Substitutions in a minibinder against Weissella confusa thiamine phosphate synthase

The surface this binder covers is a largely hydrophobic strand near the C-terminus of the target sequence, together with a patch of neighbouring helix. The target is thiamine phosphate synthase from Weissella confusa, and the sequence here may be just one domain of it. All structures and effects described come from a prediction model and may not reflect real binding.

Target sequence: MTFKAEQLASTLVIGSQYVDDVAGFVAQAVKAGVSMVILNEAQLTGVEKQNLAEYIRDVTRTADVAFMIADDVALAAAVGADGVYITAIVTK

Starting binder: QITLKMFVIYFDKKIKAVLDFLEKLEDAFKDSGDDFEELIEEAEEIMEEFKEDNPDVEIEMTVNFFNKDGDGDDDYDEAEFSFPIIFPR

Structure prediction before any mutation:
């Protein structure tokens, strides 16, 4: 899938802090036709986080849906995500 | 305060470029105190350098400002910088 600006209009941001069954939610969203999934995972770490990211990569790849990972550049590389979404918050 | 934390399991040239970019951002944000306009200028310069060195990677910057009661005045408490980075296919 080629990235274009209009494909950001139906983006799912997901992580285990939002729902109990991230994998199931992503599968449903992909079937519903979202154009992009962003994994913003704040609770899982290590192998559990990588296993989740690998599952989502497989589901999104099969459906030709873009997949990005928030902040975790090493994980994005490990699973072959389409990109990373970097966020930094500056507080006065 | 800003904390950017990176763990690298496998390297390729693009991942290293992103990690270097994040390091430069972290350094700039540590040094800048609370002047959001200066932070934006420095972040833009760092992003433009990244674009120049990595023309096949798409990157954008978005800045959102926040205060406790919403926006619309000039005394913001926080700025959120976001950089979607999209690797070539």

The 89-residue binder lays its second strand antiparallel to the target, with residues 77, 79, 81, 83, 85 and 87 making backbone hydrogen bonds to target Lys92, Val90, Ala88, Ile86, Val84 and Asp82, respectively. The binder's first helix rests on target Val73, Ala77, Ile86, Ala88 and Val90, and its second helix reaches Val90 and Lys92. Each step modifies the running best, initially this starting design, and is compared with it.

Step 1. The substitution is D77L. Binder Asp77 sits at one end of the paired strand, making a backbone hydrogen bond to target Lys92. The variant is one to drop, as it is predicted to bind worse. It has no reliable docked position, so there are no new contacts to inspect. Leucine can make the same backbone bond, which suggests that the small, charged side chain matters, perhaps for local shape or for attraction to the lysine.

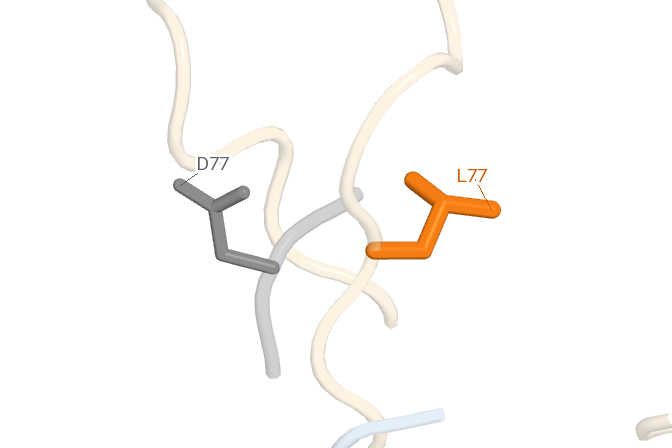
D77L, with no target residue near enough to draw; in the close-ups the old side chain is gray, the new one orange and target residues blue. The close-ups each come from a single predicted structure, whose polar contacts are dashed; the description keeps to bonds found in a majority of the models.

Step 2. Next comes D34G+F81L+R89N. In the binder, loop residue Asp34 grazes target Lys92, strand residue Phe81 pairs with target Ala88 and leans on Val90, and the terminal Arg89 forms a salt bridge with target Asp82. The combination appears to impair predicted binding, and the model cannot place the binder with confidence. Two charges and an aromatic ring disappear together, so the blame cannot be assigned to any one substitution.

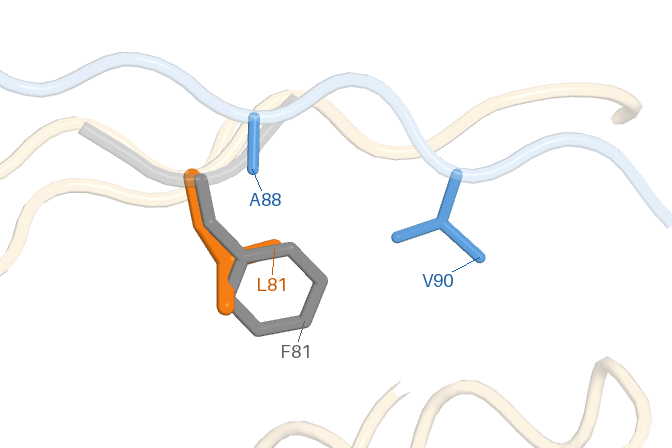
F81L with target Ala88 and Val90.

Step 3. I85M changes a binder strand residue that both hydrogen-bonds to the backbone of target Val84 and packs against it. The prediction is that this is likely a poorer binder than the running best, with no trustworthy arrangement of the complex. Isoleucine branches at its beta carbon, which suits a strand, whereas methionine is long and flexible. The site may need a firmer shape as well as hydrophobicity.

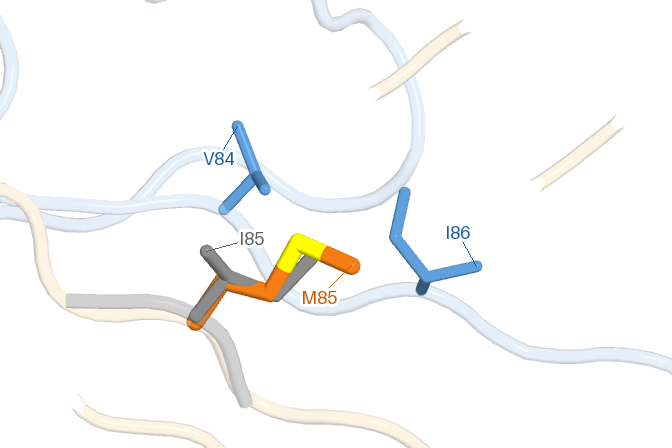
I85M with target Val84 and Ile86.

Step 4. In E58R+P84L, Glu58 lies on the binder's first strand with no lasting target contact, and Pro84 lies on the paired strand against target Tyr85. The model places the variant above the running best, so both substitutions carry forward. Leu84 keeps Tyr85 and adds target Met68, and binder Ser82 gains a hydrogen bond to Tyr85, while Arg58 stays out of contact. Leucine offers more nonpolar surface and restores the backbone NH that proline lacks. That makes it the more plausible contributor, although the pair is not separated.

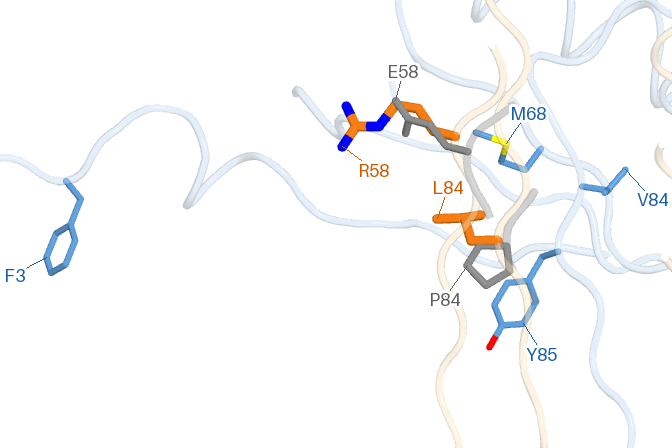
P84L+E58R, with target Phe3, Met68, Val84 and Tyr85.

Step 5. Now consider I86T, where binder Ile86, late in the paired strand, rests on target Met68. The predicted call is that it does essentially nothing to binding, and the running best stays. Thr86 still touches Met68. Both side chains are beta-branched, and the smaller, more polar one apparently suffices for this contact.

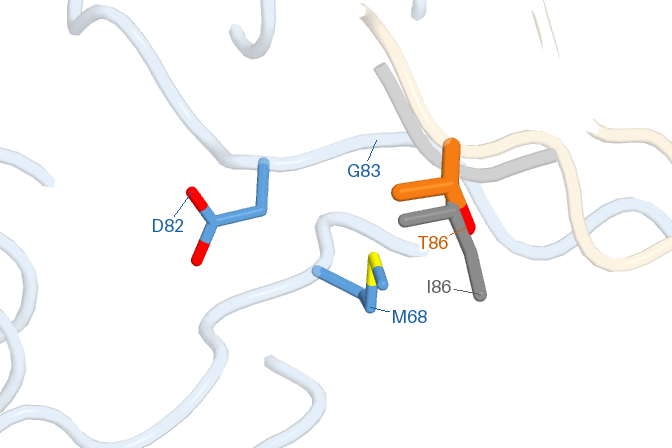
I86T with target Met68, Asp82 and Gly83.

Step 6. This step is F11Q+S82N+I86T. Phe11, in the binder's first helix, has no persistent target contact, Ser82 hydrogen-bonds to and packs against target Tyr85, and Ile86 touches target Met68. The variant is a keeper, predicted to bind better, and all three substitutions carry forward. Asn82 hydrogen-bonds to both Tyr85 and target Thr87, Thr86 retains Met68, and Gln11 stays off the interface. Binder Glu78 loses its hydrogen bond and packing with target Thr91. Asparagine's longer amide seems well suited to two neighbouring hydroxyl-bearing residues. I86T was neutral alone, but a contribution from F11Q cannot be excluded.

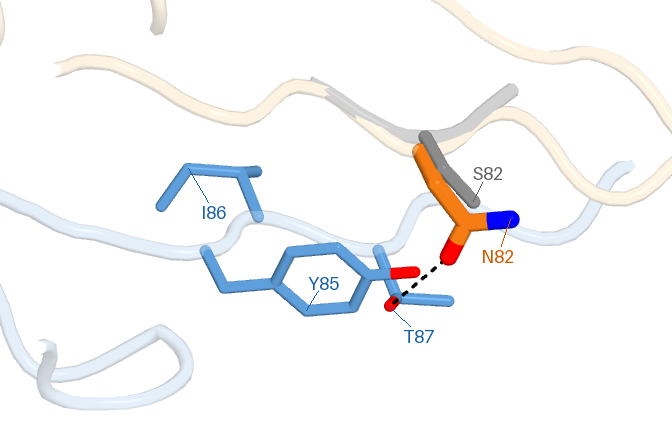
S82N with target Tyr85, Ile86 and Thr87.

Step 7. E80D+L84I alters two residues on the same face of the binder strand. Glu80 lies against target Thr87, and Leu84 against target Met68 and Tyr85. The pair appears to weaken binding in the model and is discarded. Asp80 touches target Ile89 instead of Thr87, and Ile84 keeps only Tyr85. New packing by binder Glu78 on target Thr91 and binder Phe81 on target Ala88 does not make up the difference. Both replacements bring their bulk closer to the backbone, so lost reach is a reasonable explanation, though either could be responsible.

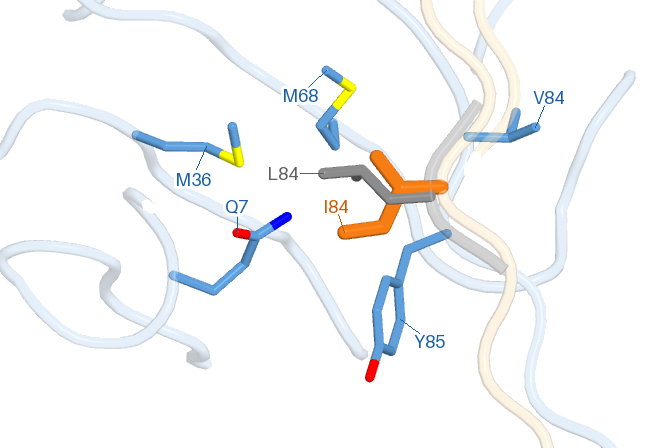
L84I with target Gln7, Met36, Met68, Val84 and Tyr85.

Step 8. A79V enlarges a binder strand residue whose only contact is a backbone hydrogen bond to target Val90. The computed result is likely a better binder, and it becomes the running best. Val79 keeps the bond and packs directly on Val90, while binder Phe36 and Phe81 lose their contacts with that residue. Valine favors strands more than alanine does, so it may steady the pairing while also giving Val90 a close hydrophobic partner.

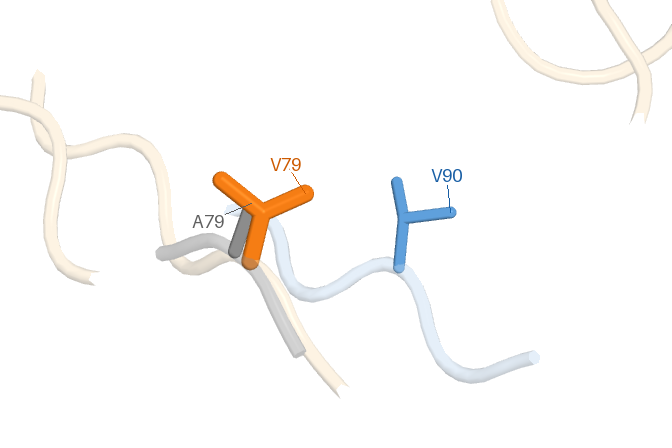
A79V with target Val90.

Step 9. F83L replaces an aromatic residue in the middle of the binder strand, where Phe83 pairs through its backbone with target Ile86. The prediction puts it below the running best, so phenylalanine stays. Leu83 keeps the bond and packs on Ile86. Binder Phe81 and Phe87 gain contacts with target Val90 and Ala76, respectively, while binder Thr86 loses target Met68. These contacts do not readily explain the decline, though the larger ring may help support the binder's own core.

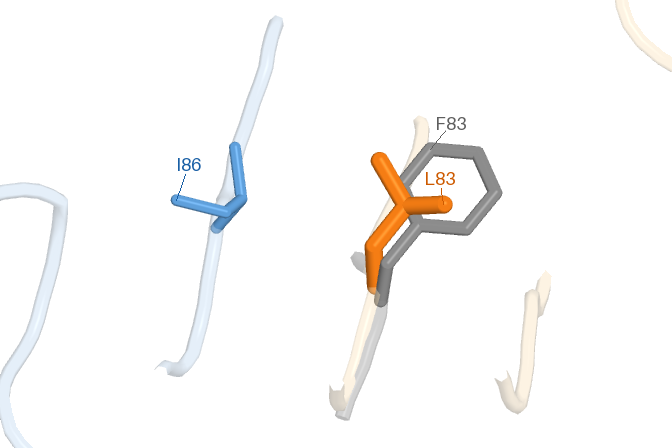
F83L with target Ile86.

Step 10. I85V takes one carbon from binder Ile85, the backbone and packing partner of target Val84. The predicted call is reduced binding, and the substitution is dropped. Val85 makes the same kinds of contact, so any difference is finer than a lost partner. Taken with I85M, this suggests a need for both isoleucine's branching and its volume, since methionine lacks the first and valine falls short on the second.

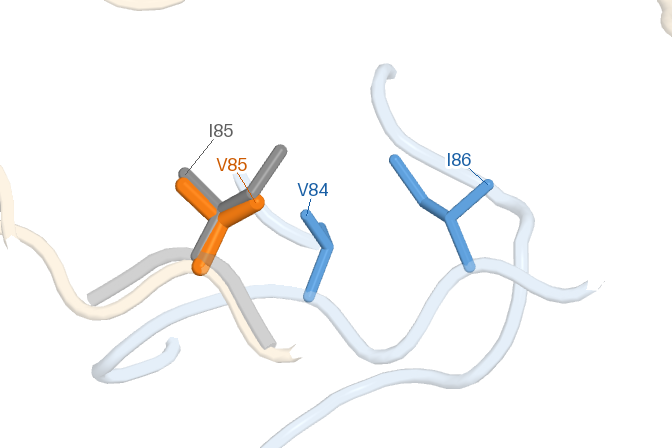
I85V with target Val84 and Ile86.

Step 11. N82G removes the binder side chain that hydrogen-bonds to target Tyr85 and Thr87 and packs on Tyr85. This variant is a clear drop, predicted to bind far worse. Gly82 only brushes target Tyr85, Ile86 and Thr87, and binder Glu80 loses Thr87 as well. The missing hydrogen bonds probably account for part of the loss, and glycine's flexibility in the middle of a strand may add to it.

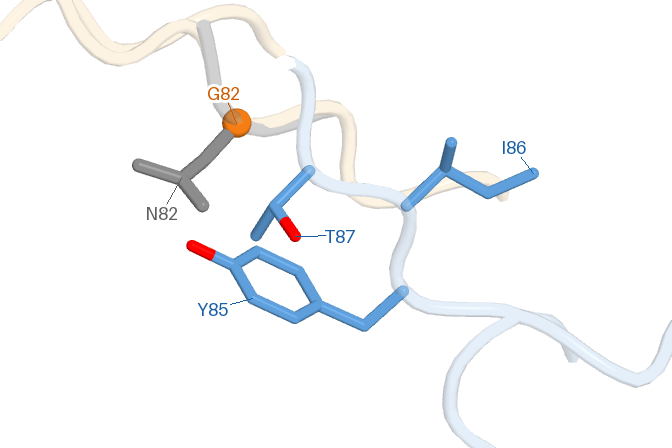
N82G with target Tyr85, Ile86 and Thr87.

Step 12. E78R reverses the charge of a binder strand residue that now rests on target Ile89. It appears to have no real effect on predicted binding and is not kept. Arg78 lies against the same isoleucine. The contact probably uses the nonpolar stem that both side chains share, leaving the charged tip with little to do.

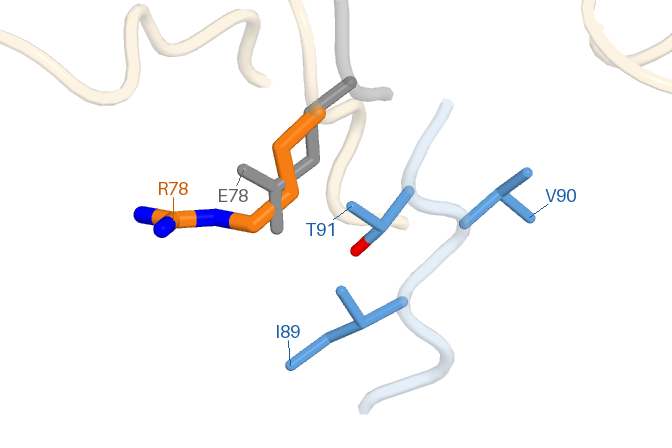
E78R with target Ile89, Val90 and Thr91.

Step 13. K14I is in the binder's first helix, where Lys14 has no regular contact with the target. By prediction it is likely a better binder than the running best, and it carries forward. Ile14 makes no steady target contact either, so the interface does not explain the gain. An indirect effect on the helix that presents binder Ile15, Val18 and Leu19 to target Val73 is possible, but speculative.

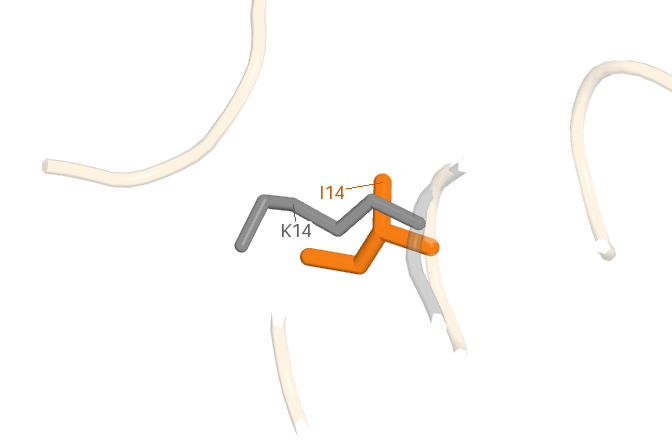
K14I, with no target residue close enough to be drawn.

Step 14. E78M puts an uncharged side chain where binder Glu78 touches target Ile89. The model ranks it level with the running best, so glutamate stays. Met78 packs on target Thr91 instead. Along with E78R, this suggests that the position accepts long side chains of any charge.

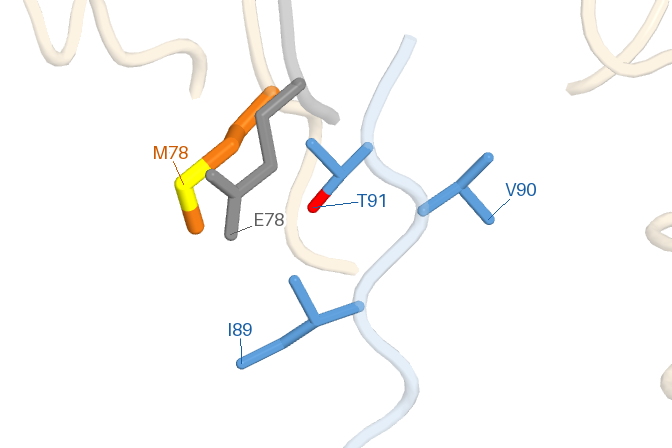
E78M with target Ile89, Val90 and Thr91.

Step 15. T3L changes a residue at the start of the binder's first helix, where Thr3 has no stable target contact. The predicted call is no appreciable change, and it is left out. Leu3 also stays clear of the target, so the added hydrophobic surface presumably has nothing there to work on.

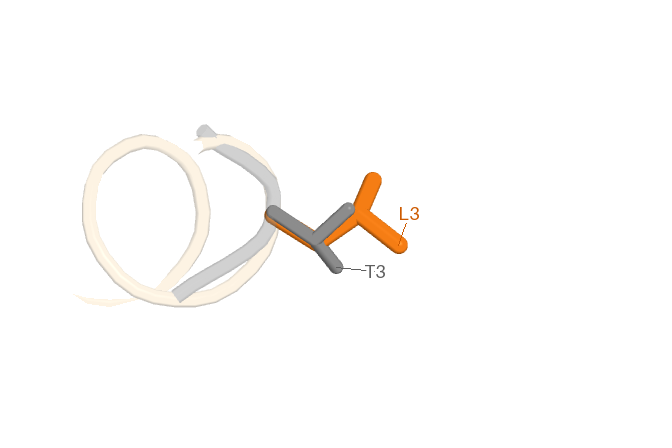
T3L, with no target residue within drawing range.

Step 16. In V79I+R89D, binder Val79 pairs with and packs on target Val90, while binder Arg89 by now only skims target Asp64 and Asp82. The variant is predicted to bring no gain and no loss, and is not adopted. Ile79 preserves both interactions with Val90, and Asp89 has no consistent target contact. Unless the effects cancel, position 79 accepts either branched residue and the terminal charge matters little in this design.

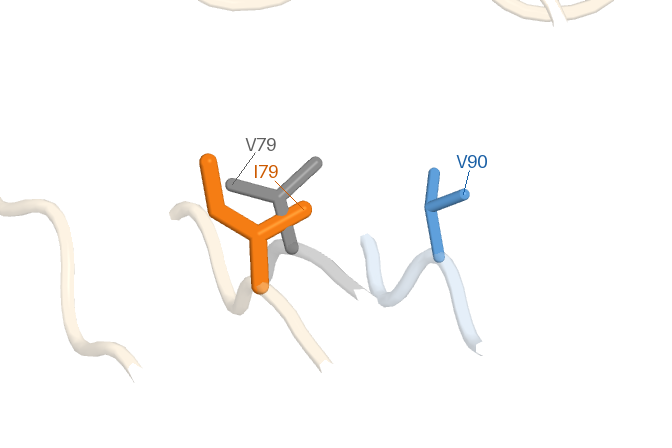
V79I with target Val90.

Step 17. E78M+F81L combines substitutions at binder Glu78, which touches target Ile89, and binder Phe81, which pairs with target Ala88. The pair appears to leave predicted binding unchanged, so the running best stands. Met78 touches Ile89, and Leu81 keeps the backbone bond. Since E78M was neutral alone, the ring at 81 seems dispensable here, perhaps because Val79 now covers target Val90. This does not clear F81L in step 2, where the surrounding sequence was different.

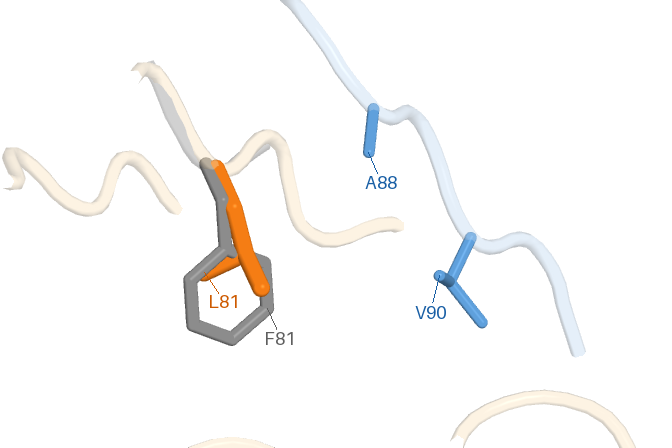
F81L with target Ala88 and Val90.

The overall best is the design from step 13, carrying F11Q+K14I+E58R+A79V+S82N+P84L+I86T. It is predicted to bind far better than the start, with a confidently modelled interface.

Final binder: QITLKMFVIYQDKIIKAVLDFLEKLEDAFKDSGDDFEELIEEAEEIMEEFKEDNPDVRIEMTVNFFNKDGDGDDDYDEVEFNFLITFPR

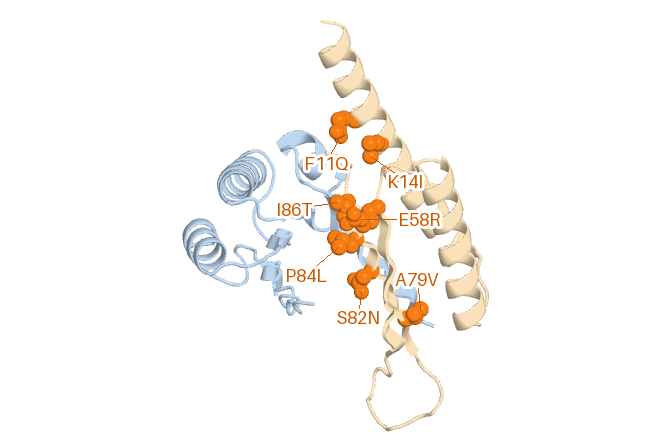
The whole final complex, with the target pale blue, the binder pale orange and side chains that differ from the start as orange spheres.

For this target, the predictions favor an unbroken binder strand paired along Asp82 to Lys92, backed by hydrophobic helix residues over target Val73, Ala77, Ile86, Ala88 and Val90. On one face of the binder strand they favor valine, or probably isoleucine, at 79 against target Val90, phenylalanine at 83 opposite target Ile86, and isoleucine at 85 against target Val84. On the other face, the best design has asparagine at 82 to hydrogen-bond with target Tyr85 and Thr87, leucine at 84 to span target Met68 and Tyr85, and glutamate at 80 along target Thr87 and Ile89.

Away from the contacts, the model prefers isoleucine to lysine at binder position 14. Binder positions 3, 78 and 86 tolerate the alternatives tried, as 81 and 89 seem to in the improved design. The predictions argue above all against glycine at 82, and also against leucine at 77 or 83, methionine or valine at 85, and aspartate at 80 combined with isoleucine at 84.